# Substitutions in an antibody Fv against a Bacteroides Lacal_2735 family protein

A glutamate held by consecutive residues of the antibody's CDR-L3 loop marks the helical binding site on the target, a Lacal_2735 family protein from Bacteroides.

Target sequence: MKKITEMYKELLKKRLERKKQELSAVEESINMGGVAAVEKKKYIELKAVINELESIIDMAETMFEKDE

Starting Fv: VH: QVQLVQSGAEVKKPGSSVKVSCKASGGTSRNYIVGWVRQAPGQGLEWVGSVHMLFGKANYARKFQGRVTITADKSSNIAYMELTSLRFEDTAVYYCARRSNYFGFFSSGGSYYGMGVWGQGTTVTVSS VL: QSALTQPPSASGSPGQSVTISCTGTYNGGVVLDDVSWYQQHAGKVPKLMIFEVSKRPSGVPDRFSGSKSGNTASLTVSGLQAEDEADYYCSSYSYSKDIAVFGGGTKLTVL

The two are predicted to dock like this:
């Protein structure tokens, strides 16, 4: 049975993976010649969300780290 | 400051394997990517692959898929790149480089979205 | 499969400006919104000069600038100095895949 802290970290990582999948679709659209302002704005927004999620997960790993 | 120190030069025979290490020091966060870039004599820079030091996830350039394994030991803050079935054309200097994906939460300034910190390089020579 | 094309060489006299191009040559294969530029002197490790098209790391002189238009990114070196003689590489990065691609490099000669 998983601890609540491990479940929380798993949920954050799952959300991160979904955002990376969304970004991959936007990257593909831009690479196929999609240059609309909406697509470029979404690219910037998704990068920011991914960076925040990675930072939150890094903080959670540090806060839940086992000390000696 | 953050530094990347790589293992020493290697001389290998065709068909063998090489494992290069890259130790990061001077930082506190594991939220960064170590990329591996090689440069054959007289040639340009070529991406090999990467590993995320926090998550341990590796990604490989298509050219190297099936022959390269890149890993992270986050307890020691060391990344490894292993290249198998070595060929003469694998003779190169192999660099590790660090890419940060964010500014500042556990890092003091200087984090960049490019490869801002480079190891000294490891020369791998494939020779019979 | 994506590739980035750079001219193999460029040159200029001290005090002049030179521009090095970096063009995506694969249909939809690169994201030019995350282009970086690296300087490499002979026998030295590469150094990051520009990231995210036009941003400079701390310590890089403002005579190095980056831009893009369409499927071409550019590095401009103004006020050329002898120490600018080096190889220059562009690179594109995929945030979703955490992989990069490099251009073939441009040897900049200061005359």

That glutamate is E27. Binder residues are labelled heavy or light, and unlabelled residues belong to the target. Numbering is sequential along each chain, not by an antibody scheme. All structures and binding effects here are computed, and none has been measured. Each variant is built on and compared with the template, the best design so far.

(1) With light K97Y, the predicted association with the target seems to hold. The CDR-L3 lysine forms a salt bridge with E27, whereas the tyrosine lies against S24 and hydrogen-bonds to it. This and new contacts elsewhere, including a salt bridge from heavy R30 to E65, may offset the lost charge pair. The template is unchanged.

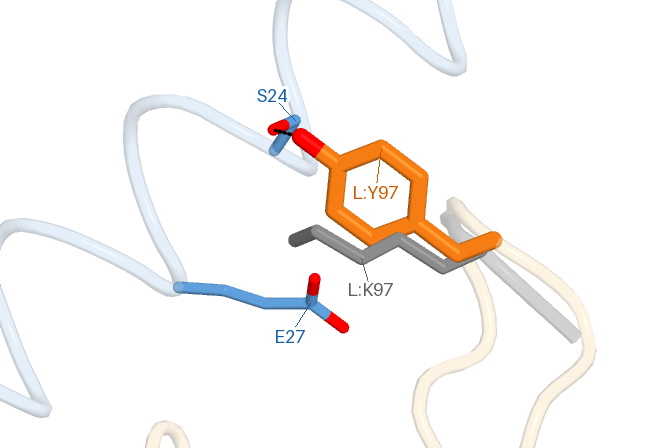
Light K97Y with target S24 and E27, showing the old side chain in gray, the new one in orange and target residues in blue. Here and below, any dashes link polar atoms that lie close in one sampled model; some don't hold up in repeat predictions, and the text doesn't count them.

(2) For heavy S29I + light V30T + light D34Y, the prediction is weaker binding. In the template, heavy S29 hydrogen-bonds to D58, light V30 grazes target N31, and light D34 pairs with K47. The variant cannot be placed reliably, but losing both the hydroxyl and the carboxylate that face charged partners is a plausible cost. It is set aside.

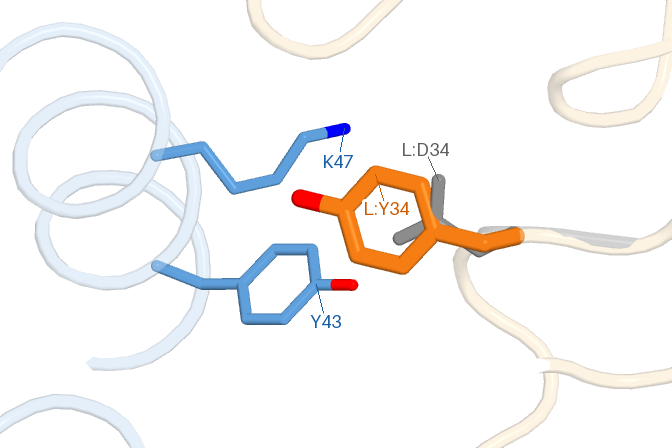
Light D34Y with target Y43 and K47, the variant overlaid on the earlier design's pose.

(3) The binder with heavy I33R + light V31I is predicted to outbind the template. Heavy I33 in CDR-H1 has no stable contact, while the arginine reaches E54 to form a salt bridge, despite the like charge of nearby K20. Light I31 gives up the valine's contact with Y43, which light D33 now meets, and heavy F105 gains a backbone hydrogen bond to E52. The salt bridge is a likely contributor, although this pair does not isolate it. Both substitutions are carried forward.

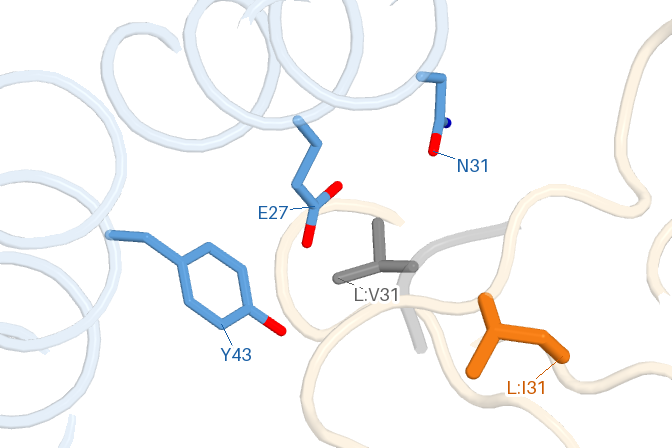
Light V31I with target E27, N31 and Y43.

(4) With heavy N31L + light Y95D, affinity is expected to decrease. Heavy N31 normally rests against E54 and D58, while light Y95 lies along K47 and makes a backbone hydrogen bond to E27. No dependable pose emerges. Leucine may suit the acidic patch poorly, and aspartate may be repelled by E27. Neither is kept.

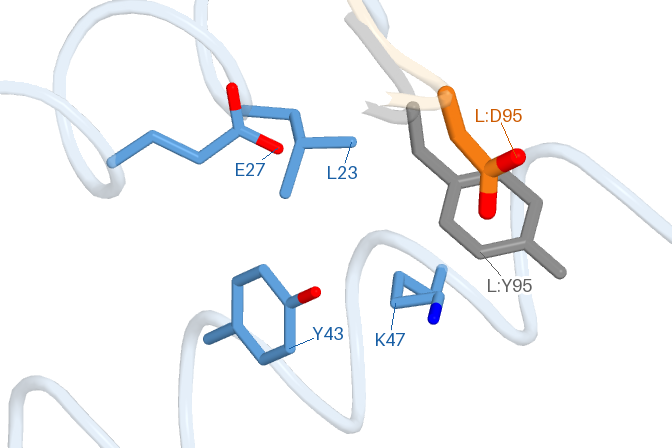
Light Y95D with target L23, E27, Y43 and K47.

(5) With heavy S108D + light S96R, the modelled association deteriorates sharply. Heavy S108 in CDR-H3 has no lasting contact, but light S96 fits against L23 and S24 and hydrogen-bonds to E27 through both backbone and side chain. Arginine may be too large for that space, though the variant's placement is uncertain. The template stands.

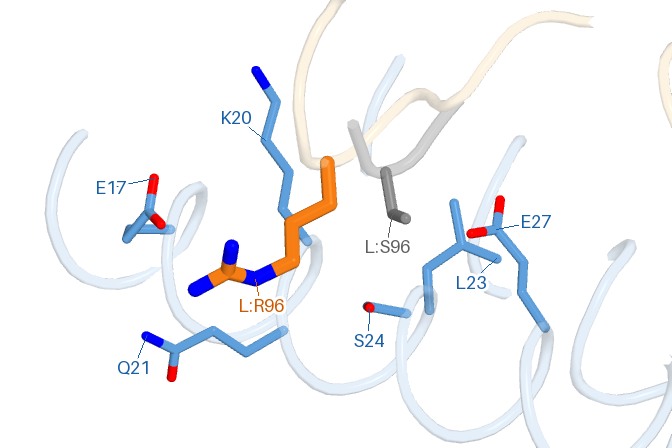
Light S96R with target E17, K20, Q21, L23, S24 and E27.

(6) For light S96D + light D98W, the computed call is far worse. The first substitution puts a negative charge where serine bonds to the acidic E27, and the second removes a salt bridge with K20. Either could disrupt CDR-L3 binding, but there is no reliable structure to show how. Both are dropped.

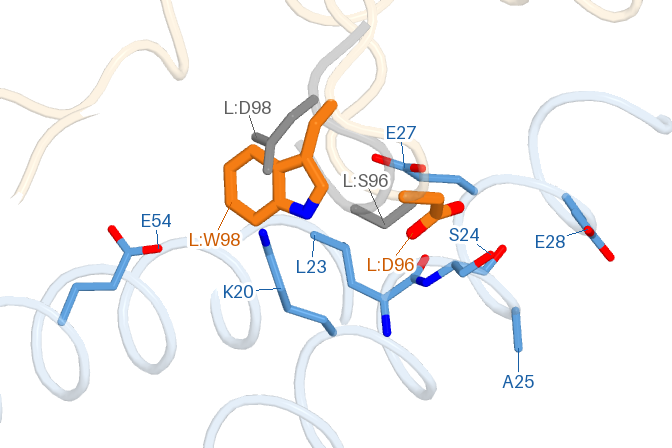
Light S96D + light D98W with target K20, L23, S24, A25, E27, E28 and E54, the variant overlaid on the earlier design's pose.

(7) The binder with heavy F106L + heavy S107D is predicted to match the template. In CDR-H3, the phenylalanine contacts I56 and M59 and makes a backbone hydrogen bond to E52, whereas the leucine meets D58. The aspartate loses the serine's hydrogen bond to S55. New packing of light Y95 against L23 and I50 may compensate, or this stretch of CDR-H3 may contribute little. The pair is not adopted.

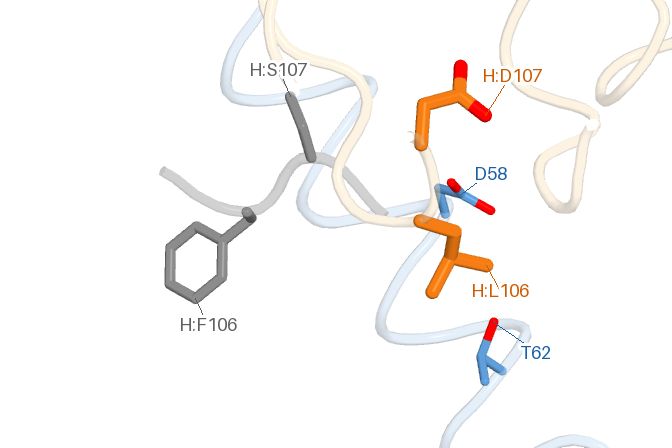
Heavy F106L + heavy S107D with target D58 and T62, the old binder overlaid on the new pose.

(8) With heavy R33G, predicted affinity decreases. Glycine cannot form the arginine's salt bridge with E54 and may also loosen CDR-H1. Although the pose is unresolved, this single substitution suggests that the arginine is worth its proximity to K20. Heavy R33 stays.

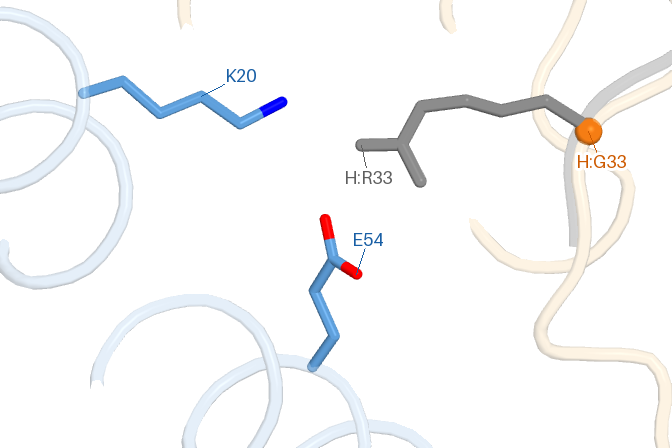
Heavy R33G with target K20 and E54.

(9) With light L32I + light S96V, the computed association seems to deteriorate. Light L32 in CDR-L1 lies against E27 and I30, and light S96 offers its hydroxyl to E27. Both replacements branch close to the backbone, which may crowd this region, and valine lacks the hydroxyl. The variant has no trustworthy pose and is discarded.

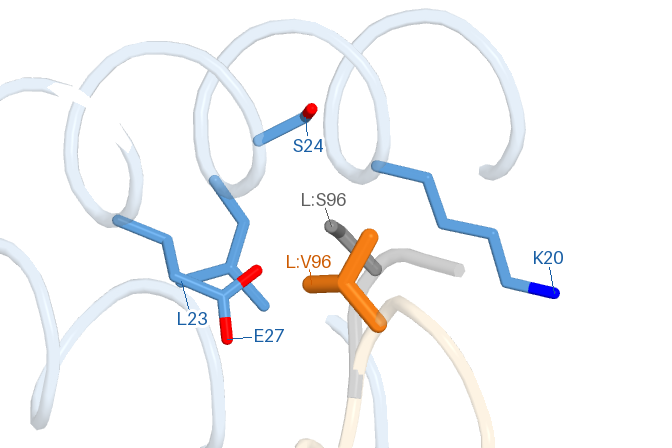
Light S96V with target K20, L23, S24 and E27.

(10) For heavy Y102S + light D98Y, the prediction is weaker binding. Heavy Y102 covers target N31's fellow asparagine N51 and makes a backbone hydrogen bond to it, while light D98 pairs with K20. The new contacts cannot be assigned, but serine offers less packing surface and tyrosine carries no charge, so either could account for the decline. The template is retained.

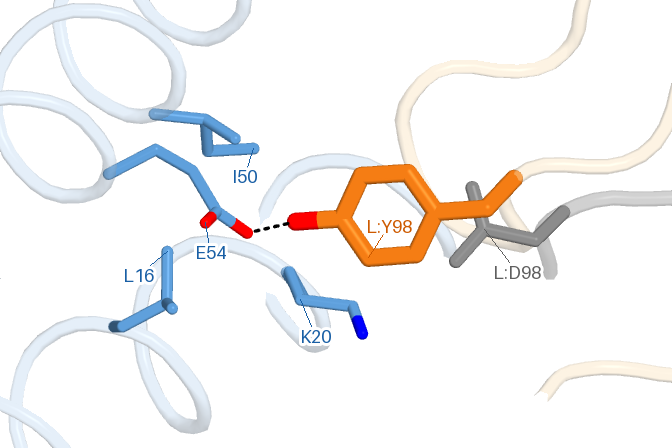
Light D98Y with target L16, K20, I50 and E54.

(11) The binder with light D33T + light Y95L is predicted to outbind the template. The CDR-L1 threonine keeps the aspartate's contact with Y43 and adds I30. The CDR-L3 leucine keeps the tyrosine's contact with K47 and adds L23 and I50, though the backbone bond to E27 is absent here. Light I31 also meets target N31. Both replacements appear to suit this largely nonpolar patch, and they enter the template together.

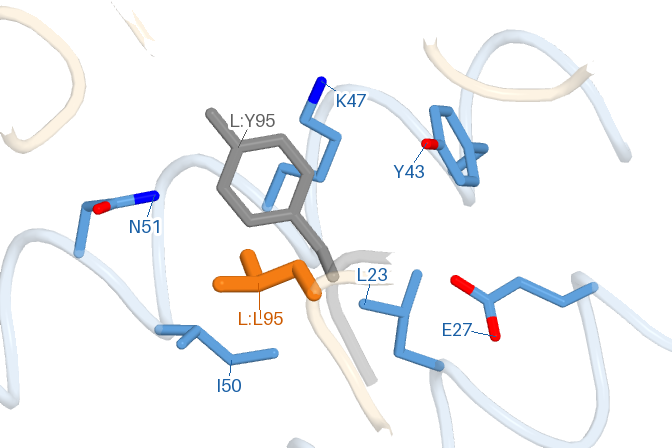
Light Y95L with target L23, E27, Y43, K47, I50 and N51.

(12) With heavy L54V + heavy F106Y, affinity is expected to fall. The CDR-H2 valine retains the leucine's contact with D58 and adds E61, while heavy position 106 has no stable contact before or after. Heavy K74 gains a salt bridge with E61, but the bonds from heavy S29 to D58, heavy Y102 to N51 and light K97 to E27 disappear. These indirect losses may explain what the local contacts do not. Neither substitution is kept.

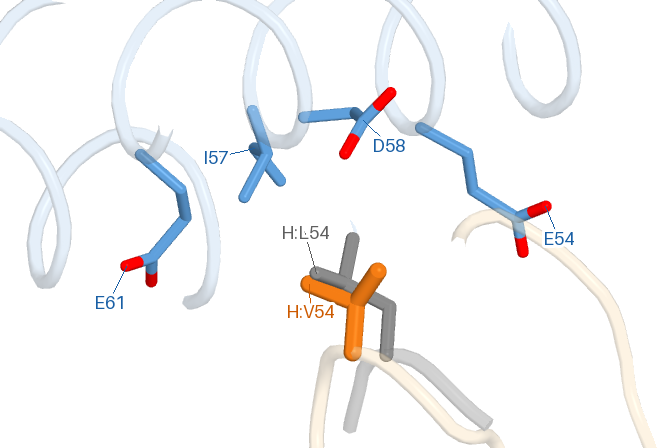
Heavy L54V with target E54, I57, D58 and E61.

(13) With heavy R33P + light T33Q, the modelled association deteriorates greatly. Proline removes the arginine's salt bridge with E54 and may distort the loop, and glutamine keeps Y43 but loses I30. The binder shifts, separating heavy L54 from D58 and heavy F55 from I57. Heavy R99 takes over the pairing with E54, apparently without making up the loss. The template is unchanged.

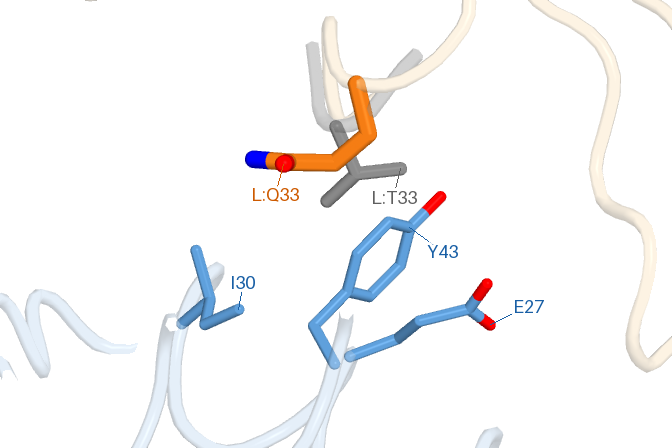
Light T33Q with target E27, I30 and Y43.

(14) For heavy F55L, the computed call is better. The CDR-H2 phenylalanine touches K13, L16, E54 and I57. Leucine retains only K13, while its neighbour heavy L54 picks up I57. The smaller side chain may let the loop settle more comfortably, but the contacts alone do not explain the gain. The substitution is carried forward.

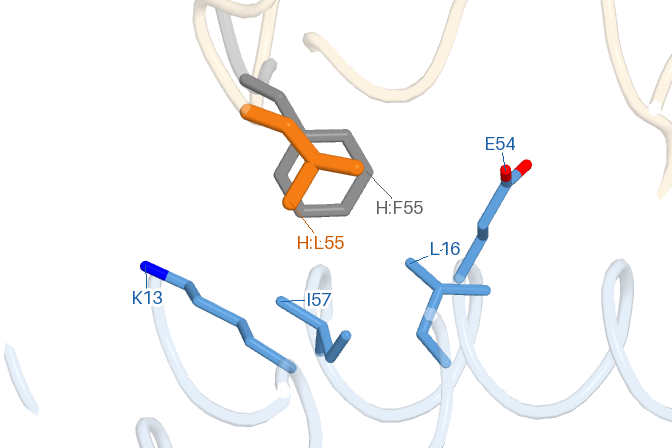
Heavy F55L with target K13, L16, E54 and I57.

(15) The binder with heavy Y112H + light K97Y is predicted to underperform the template. Heavy Y112 in CDR-H3 rests on N51 and hydrogen-bonds to its backbone and to E54, whereas histidine only brushes K47 and N51. Light Y97 keeps a hydrogen bond to S24 and packs against it, but forfeits the salt bridge with E27. Light K97Y is neutral in variant 1, which points to the histidine, although the template has since changed. The pair is set aside.

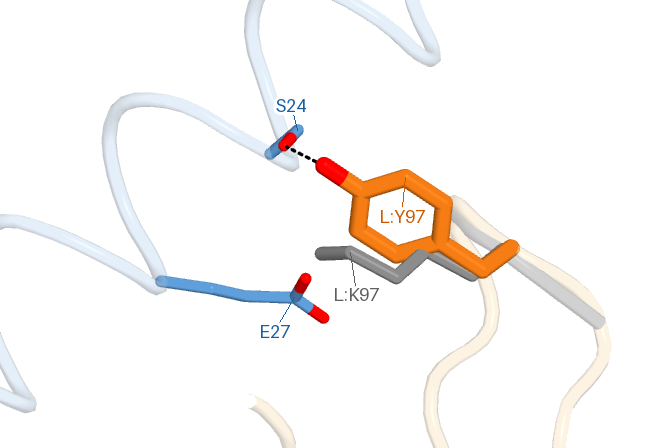
Light K97Y with target S24 and E27.

(16) With heavy Y112H + light S96G + light K97Y, affinity is expected to increase. Only the glycine distinguishes this from variant 15, so it accounts for the reversal in this background. It gives up the serine's packing against L23 and S24 and bonds to E27 through its backbone. Light Y97 lies against S24 and E28 and hydrogen-bonds to E28, while heavy H112 has no stable contact. Elsewhere, heavy K57 meets E17 and light V30 makes a backbone bond to target N31. Glycine's small size and flexibility plausibly let CDR-L3 reseat. All three substitutions are kept.

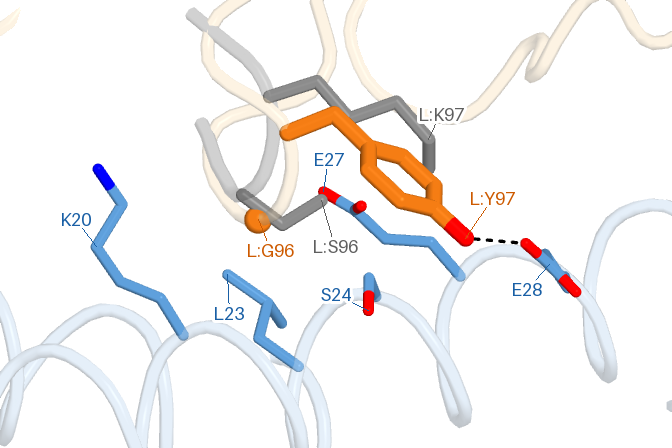
Light S96G + light K97Y with target K20, L23, S24, E27 and E28.

Variant 16 is the best design overall, with a confidently modelled interface and far better predicted binding than the start. It carries heavy I33R + F55L + Y112H and light V31I + D33T + Y95L + S96G + K97Y.

Final Fv: VH: QVQLVQSGAEVKKPGSSVKVSCKASGGTSRNYRVGWVRQAPGQGLEWVGSVHMLLGKANYARKFQGRVTITADKSSNIAYMELTSLRFEDTAVYYCARRSNYFGFFSSGGSHYGMGVWGQGTTVTVSS VL: QSALTQPPSASGSPGQSVTISCTGTYNGGVILTDVSWYQQHAGKVPKLMIFEVSKRPSGVPDRFSGSKSGNTASLTVSGLQAEDEADYYCSSYSLGYDIAVFGGGTKLTVL

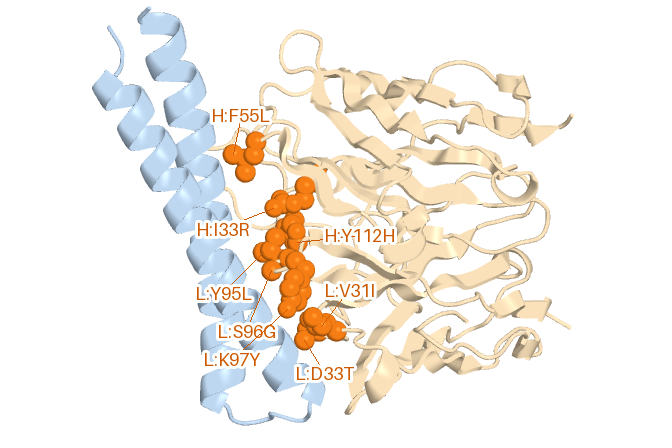
The whole final complex, with the target in pale blue, the binder in pale orange and side chains that differ from the start as orange spheres.

The predictions favor a CDR-L3 that surrounds E27 with hydrogen bonds, from light S94 and the backbone of light L95 and G96. Light position 96 does best when very small, with glycine preferred beside light Y97. Modest, uncharged side chains suit the nonpolar surfaces: light L95 against L23, K47 and I50, light T33 against I30 and Y43, and heavy L54 and L55 around I57. Charged target residues are best met by complementary partners, namely heavy R33 for E54, light D34 for K47, light D98 for K20 and the hydroxyl of heavy S29 for D58.

The predictions disfavor glycine in place of heavy R33. On the weaker evidence of combined substitutions, they also disfavor proline there, larger or charged residues at light 96, aspartate at light 95, and aromatic replacements for light D34 or D98.